Substitutions in a minibinder against a bacterial HEAT repeat protein

The target was a bacterial HEAT repeat protein, represented by this sequence: MSNSEIWIRRLGDPAPQVRWEAIRQLEMIGDPVVLGPLAVVFAADPDPALRAFAQQVGKSIYYAAIRRTTETRQASAEERQKAADILAQAQARKQKRR

The starting minibinder had this sequence: NFAEILALFALFAQLSSEGFSDFMHEIVTGWDEINEELEDEDEDDDEDDDDDDDDDDDERERRRAARLEALQREFLRRLKRKLLAKLRSQ

Structure prediction before any mutation:
């Protein structure tokens, strides 16, 4: 029952409404396997709004997965530390002002 | 060809778990670098204010859009190269 494959294919649909809905559905599924396809949408979709949405959704999915890794007992201590380092780097970027 | 590039990137699901993690981090790091480059550029350009504002806002927006498109093209090229290299090493 993985819906990700169907929605990944729909990211290539000619109708922008279909591509938008696909991105929304991938966000709700939250499976990190979709980051590659979303990076392609960011880089190559003809619609600038869809490019921006793909980036937003991709980052949301990625950092949710990283947070889960820091919280799960099924991950090794090394995996948890790497995930914590990634989150710390992301927080430092948000606090940077220029 | 958008559909072909999309199908190619679906292949990253065949990466090892370590290769998959590395590839995801590369994507997100690339997004952050692009956003920072665009924001830094805006901050540096705000010192010039003696002129009439004829079409400066429109020209600035076109220049920013062109830069973003160039960064997006390079981002995709880099990711494609990295993905193929990782698939080859498996």
């Amino acid at each position: 029952m993985s819906n990700s494959e169907i929605w990944i294919r729909r990211l290539g649909d000619p109708a922008p409404q279909v591509r938008w809905e696909a991105i929304r559905q991938l966000e709700m599924i939250g499976d990190p396997v979709v980051l590659g396809p979303l990076a392609v949408v960011f880089a190559a979709d003809p619609d600038p709004a869809l490019r921006a949405f793909a980036q937003q959704v991709g980052k949301s999915i990625y950092y949710a997965a990283i947070r889960r890794t820091t919280e799960t007992r099924q991950a090794s201590a090394e995996e948890r530390q790497k995930a914590a380092d990634i989150l710390a780097q992301a927080q430092a970027r948000k606090q940077k002002r220029r | 060809n958008f559909a072909e590039i999309l199908a190619l990137f679906a292949l990253f699901a065949q990466l090892s778990s370590e290769g998959f993690s590395d590839f995801m981090h590369e994507i997100v790091t690339g997004w952050d670098e692009i956003n920072e480059e665009l924001e830094d550029e805006d901050e540096d350009d705000d010192e010039d204010d003696d002129d009439d504002d004829d079409d400066d806002d429109d020209e600035r927006e076109r220049r920013r859009a062109a830069r973003l498109e160039a960064l997006q093209r390079e981002f995709l090229r880099r990711l494609k190269r990295k993905l193929l290299a990782k698939l080859r090493s498996q």

All structures and outcomes described here were computed, and none was measured in an experiment.

1. The first mutant combined V28M in binder helix 2 with Q72I in helix 3. V28 had rested against target Y62 and Y63, while Q72 had touched target F42, A43 and R51, hydrogen-bonding to R51 and the F42 backbone. With both introduced, predicted affinity fell far below that of the starting design, which remained the incumbent. No reliable bound structure emerged. Isoleucine cannot make glutamine's side-chain hydrogen bonds, but either substitution could have been responsible.

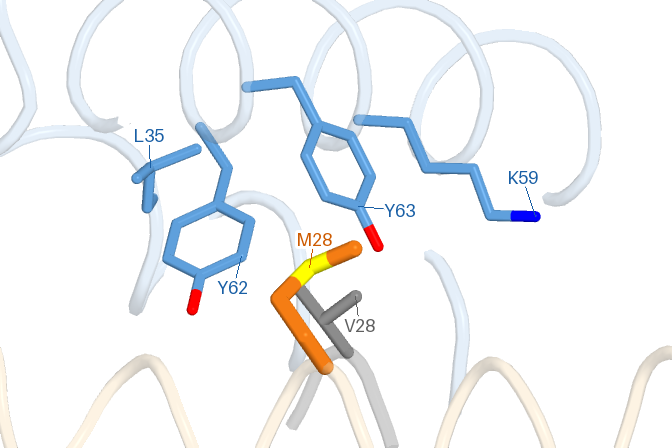
V28M near target L35, K59, Y62 and Y63, with the old side chain gray, the new one orange and target residues blue. These views use one predicted model apiece and draw its polar contacts as dashes; a bond that most other predictions lack is treated as absent in the text.

2. D32R in helix 2 was paired with F75I in helix 3. Binder D32 had formed salt bridges with target K59 and R93, and F75 had covered target A39 and F42. The pair was a large predicted loss for binding, and the complex could not be modelled with confidence. Charge repulsion and a smaller hydrophobic side chain were both plausible causes.

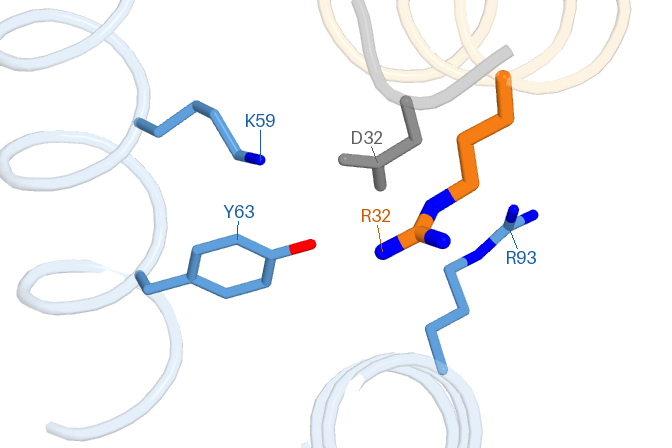
D32R laid onto the earlier design's pose, beside target K59, Y63 and R93.

3. L76K replaced a helix 3 leucine that lay against target A43. In silico, it lowered affinity sharply. The lysine still touched A43 and polar contacts appeared elsewhere, but binder Q72 lost its hydrogen bond to the target F42 backbone, and some helix 2 packing disappeared. A charged side chain probably suited this small nonpolar patch poorly.

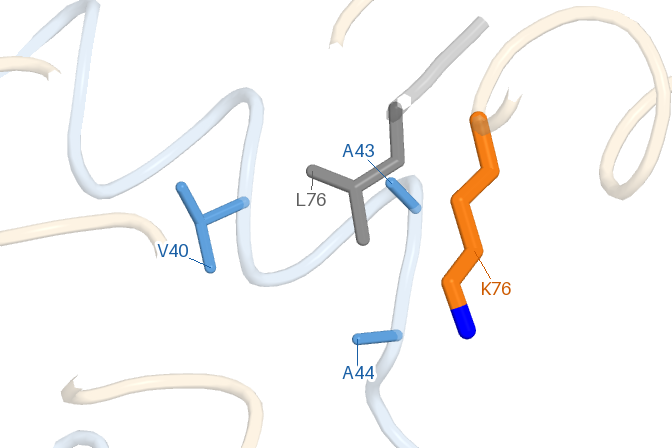
L76K beside target V40, A43 and A44.

4. F12W in helix 1 accompanied I34L in helix 2. Binder F12 had contacted target V33, G36 and P37, and I34 had met target F42. Given these substitutions, the mutant was expected to fall far short of the incumbent in binding. Its placement was uncertain, leaving open whether the larger ring or the altered branching was at fault.

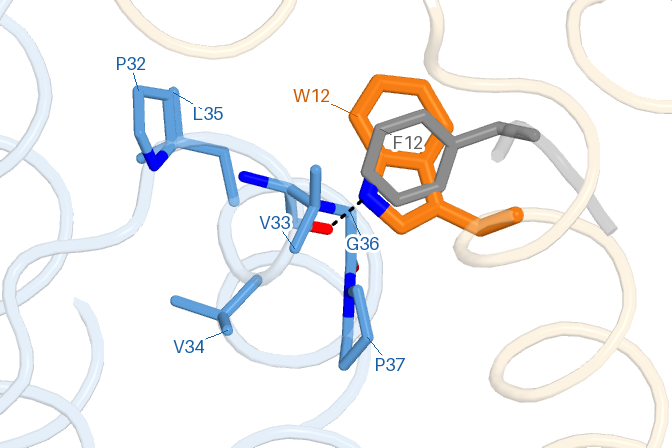
F12W against the target stretch from P32 to P37.

5. V28I and Q72T changed the binder valine beside target Y62 and Y63 and the glutamine bonded to target F42 and R51. This form was predicted to grip the target much less tightly, and it yielded no dependable pose. Threonine may have been too short to reproduce the glutamine's hydrogen bonds, although added bulk at binder position 28 could also have mattered.

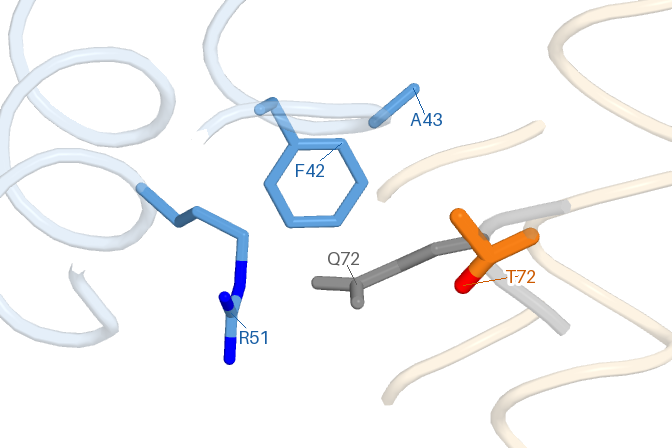
Q72T with target F42, A43 and R51.

6. W31D and I34L both lay in helix 2. Binder W31 had nestled among target A39, F42, Q55, G58 and K59, with I34 also touching F42. With the pair introduced, computed affinity dropped steeply, and no binding mode could be assigned. Exchanging a large ring for a small carboxylate probably sacrificed hydrophobic packing, though that substitution was not tested alone.

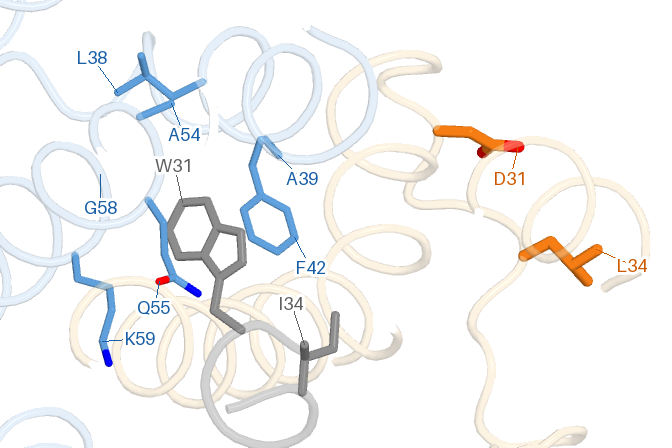
W31D and I34L laid onto the earlier design's pose, near target A39, F42, Q55 and K59.

7. F75V altered the helix 3 phenylalanine that sat on target A39 and F42. By itself it was a large loss for predicted binding. The mutant had no trustworthy pose, but valine presumably lacked the reach and surface with which the ring had covered these residues, as isoleucine may have in mutant 2.

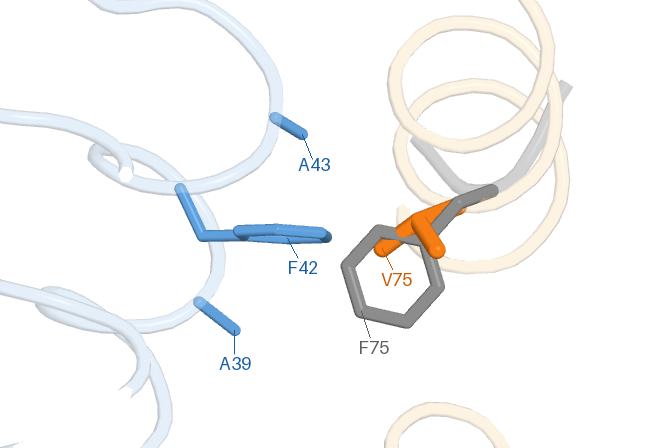
F75V facing target A39, F42 and A43.

8. F12Y and D32W changed the binder ring over target V33, G36 and P37 and the aspartate paired with target K59 and R93. In silico, the combination reduced affinity. The binder shifted, with Y12 retaining only target V33 and W32 lying against target G58, K59 and Y62. The new packing may not have repaid the lost salt bridges, but the two substitutions' effects could not be separated.

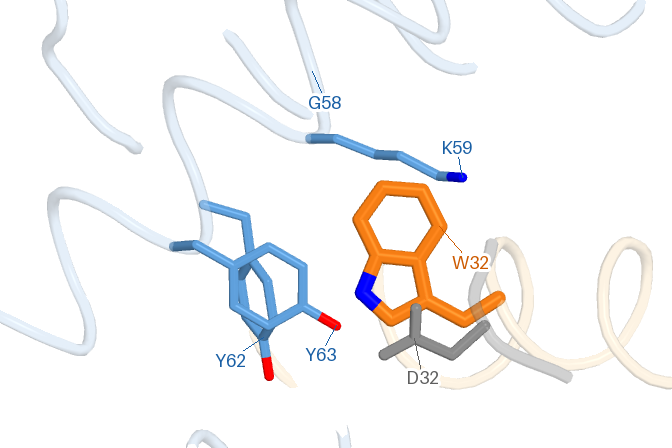
D32W near target G58, K59, Y62 and Y63, with the old binder laid onto the new pose.

9. Q72W replaced only the helix 3 glutamine that hydrogen-bonded to target R51 and the F42 backbone. Given this substitution, the mutant was expected to bind far more weakly than the incumbent. No convincing complex was obtained. The site seemed to need a slender amide able both to donate and to accept hydrogen bonds, which a bulky indole cannot imitate.

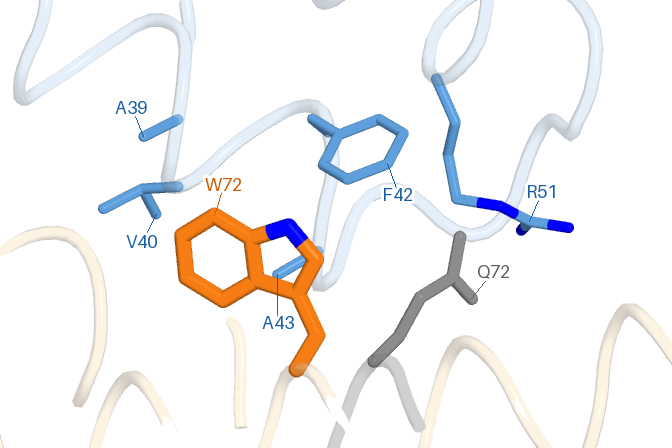
Q72W among target A39, V40, F42, A43 and R51.

10. I5M in helix 1 was combined with W31F in helix 2. Binder I5 had touched target V40, and W31 had contacted target A39, F42, Q55, G58 and K59. This form was modelled as gripping the target more tightly and became the incumbent, so both substitutions were carried forward. Each new residue kept its predecessor's partners, F31 added a backbone hydrogen bond with target Q55, and helix 1 gained contacts elsewhere. Flexible methionine, the smaller ring, or both may have let the helices settle more closely.

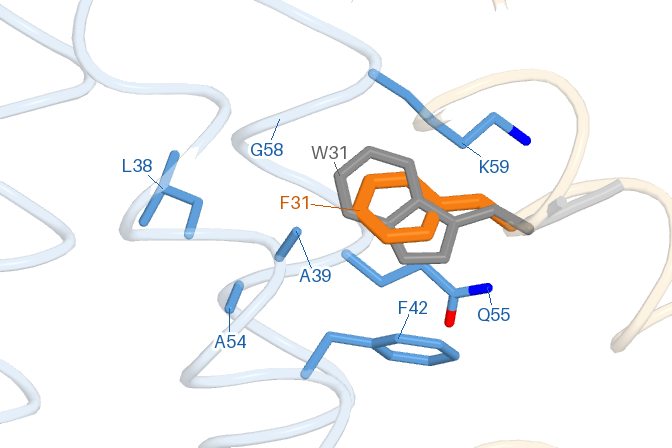
W31F among target A39, F42, Q55, G58 and K59.

11. V28G and F31L altered the helix 2 valine next to target Y62 and Y63 and the new phenylalanine between target F42 and K59. With both introduced, predicted affinity fell greatly, and the binder could not be placed reliably. Each substitution removed hydrophobic surface, and glycine may also have destabilized the helix.

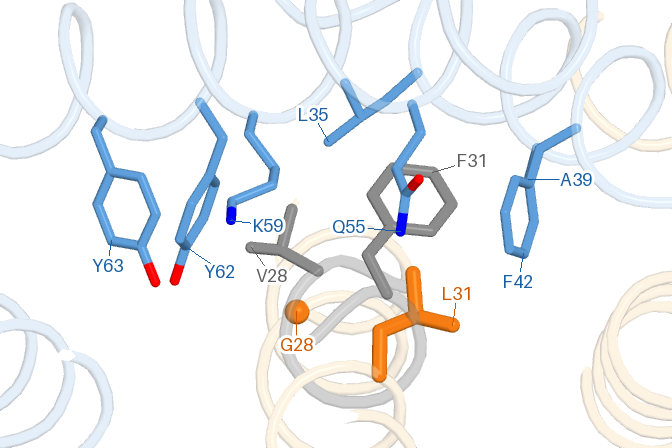
F31L and V28G laid onto the earlier design's pose, near target F42, K59, Y62 and Y63.

12. E33T and E36A replaced two helix 2 glutamates. Binder E33 had made no persistent contact, whereas E36 had formed a salt bridge with target R93. Together they were a large computed loss for binding. Neither new residue engaged the target steadily, and the binder moved, rearranging its helix 1 contacts. Losing negative charge near a basic part of the target was a possible cause.

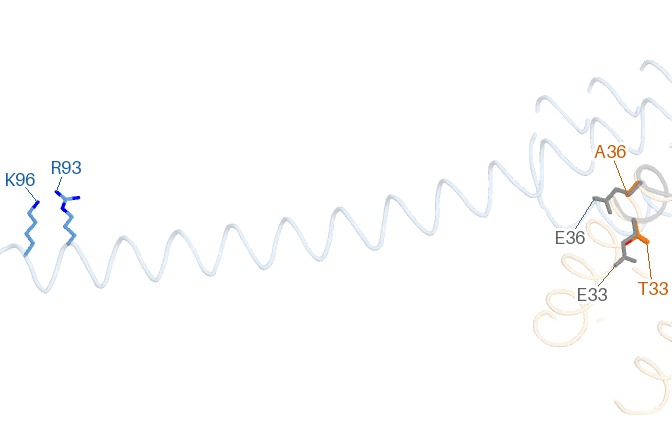
E36A and E33T with target R93 and K96.

13. E36D exchanged the binder glutamate paired with target R93 for aspartate. In silico, it left affinity about the same, and the incumbent was retained. The shorter side chain still formed the salt bridge, suggesting that either acid could serve here.

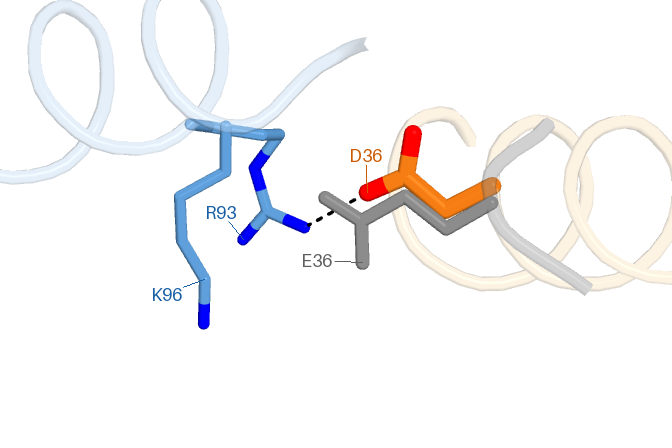
E36D opposite target R93 and K96.

14. F20Y added a hydroxyl to a helix 2 ring that had leaned on target P32 and V33. Given this substitution, the mutant was expected to surpass the incumbent in binding, and it took the incumbent's place. Binder Y20 stayed against target V33 and hydrogen-bonded to the backbone of V33 and G36, while binder F2 moved toward target P14, R19 and P46. The hydroxyl probably helped by engaging backbone groups while the ring continued to supply packing.

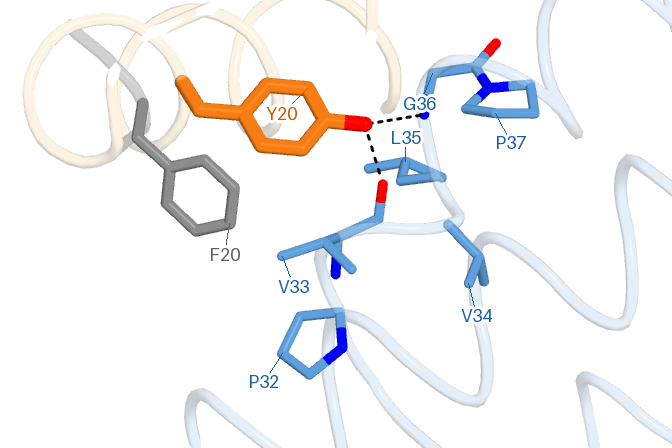
F20Y alongside target P32, V33, L35, G36 and P37.

15. M5G was tried with E36D. In the new incumbent, binder M5 had spanned target V40, V41, A44 and D45, while E36 only grazed target R93. This form was predicted to hold the target less tightly. Binder D36 made a salt bridge with R93, but G5 scarcely reached target V40, and binder L8 lost its contact there. Since E36D had been neutral earlier, lost packing or helix stability at position 5 was the likelier cause.

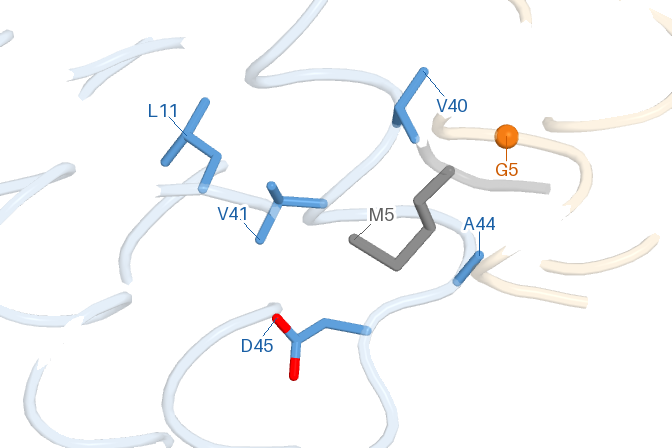
M5G over target L11, V40, V41, A44 and D45.

16. E39V replaced a helix 2 glutamate that formed a salt bridge with target R97. With valine introduced, modelled affinity declined. The new side chain still touched R97, but nonpolar contact apparently could not substitute for the attraction between opposite charges.

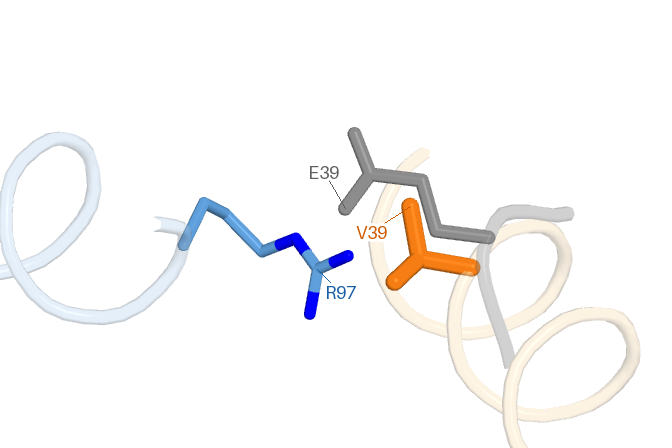
E39V next to target R97.

17. F2R in helix 1 was joined to Q72V in helix 3. Binder F2 had contacted target G12, P14, R19 and P46, and Q72 had engaged target F42, A43 and R51. The pair was a heavy loss for predicted binding. Binder R2 merely brushed target G12 and D13, and V72 kept only target A43, without hydrogen bonds. This agreed with the other replacements of Q72, although losing the ring may have contributed.

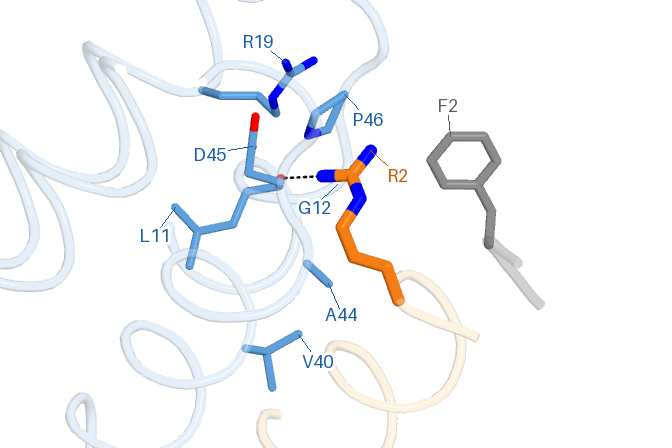
F2R near target G12, R19, D45 and P46, with the old binder laid onto the new pose.

18. L76R changed the helix 3 leucine resting on target A43. In silico, it cut affinity severely. The arginine kept that contact and hydrogen-bonded to the A43 backbone, but binder Q72 lost its contact with A43, and binder D40 replaced E39 as the partner of target R97. As with lysine, the cost of placing a charge on a nonpolar patch seemed to outweigh the new polar contacts.

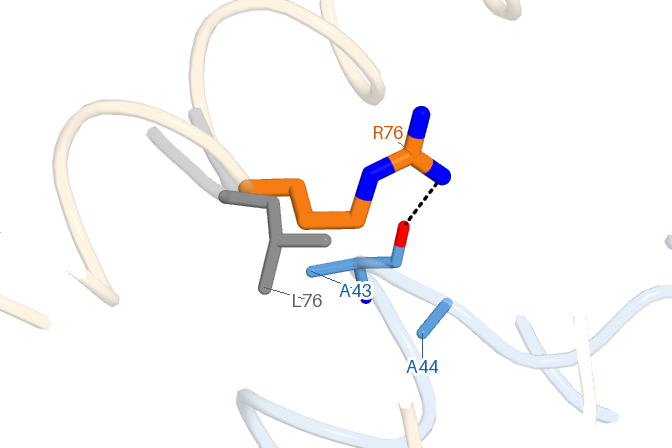
L76R beside target A43 and A44.

The best design carried I5M, F20Y and W31F. It was predicted to bind far better than the starting design, through a confidently modelled interface, and had this sequence: NFAEMLALFALFAQLSSEGYSDFMHEIVTGFDEINEELEDEDEDDDEDDDDDDDDDDDERERRRAARLEALQREFLRRLKRKLLAKLRSQ

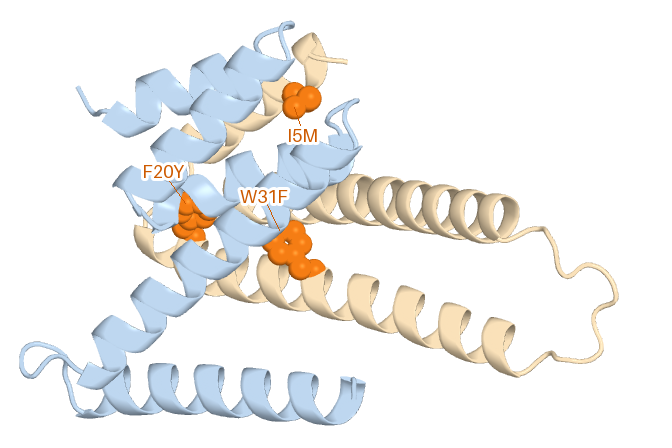
The whole final complex, with the target pale blue, the binder pale orange and the I5M, F20Y and W31F side chains as orange spheres.

Overall, the predictions favored hydrophobic coverage of the target from P32 to A44 by all three binder helices. The preferred residues were methionine at binder position 5, over target V40, and phenylalanine at 31, against target A39 and F42, although their benefit was seen only jointly. Single substitutions supported a large ring at binder position 75 and an uncharged leucine at 76. Binder F2, F12, V28 and I34 also supplied packing, but were changed only in paired substitutions, so their individual requirements remained uncertain.

Around this core, the predictions favored specific polar partners: tyrosine at binder position 20 for the target backbone at V33 and G36, glutamine at 72 for target R51 and the F42 backbone, and acids at 32, 36 and 39 facing target K59, R93 and R97. Among those acids, only position 39 had its charge removed in isolation, and position 36 accepted either side-chain length. The designs that fared worse had replaced Q72, placed a positive charge at 76, stripped acids from helix 2, or traded interface rings and other packing side chains for small aliphatic residues, charged ones or glycine.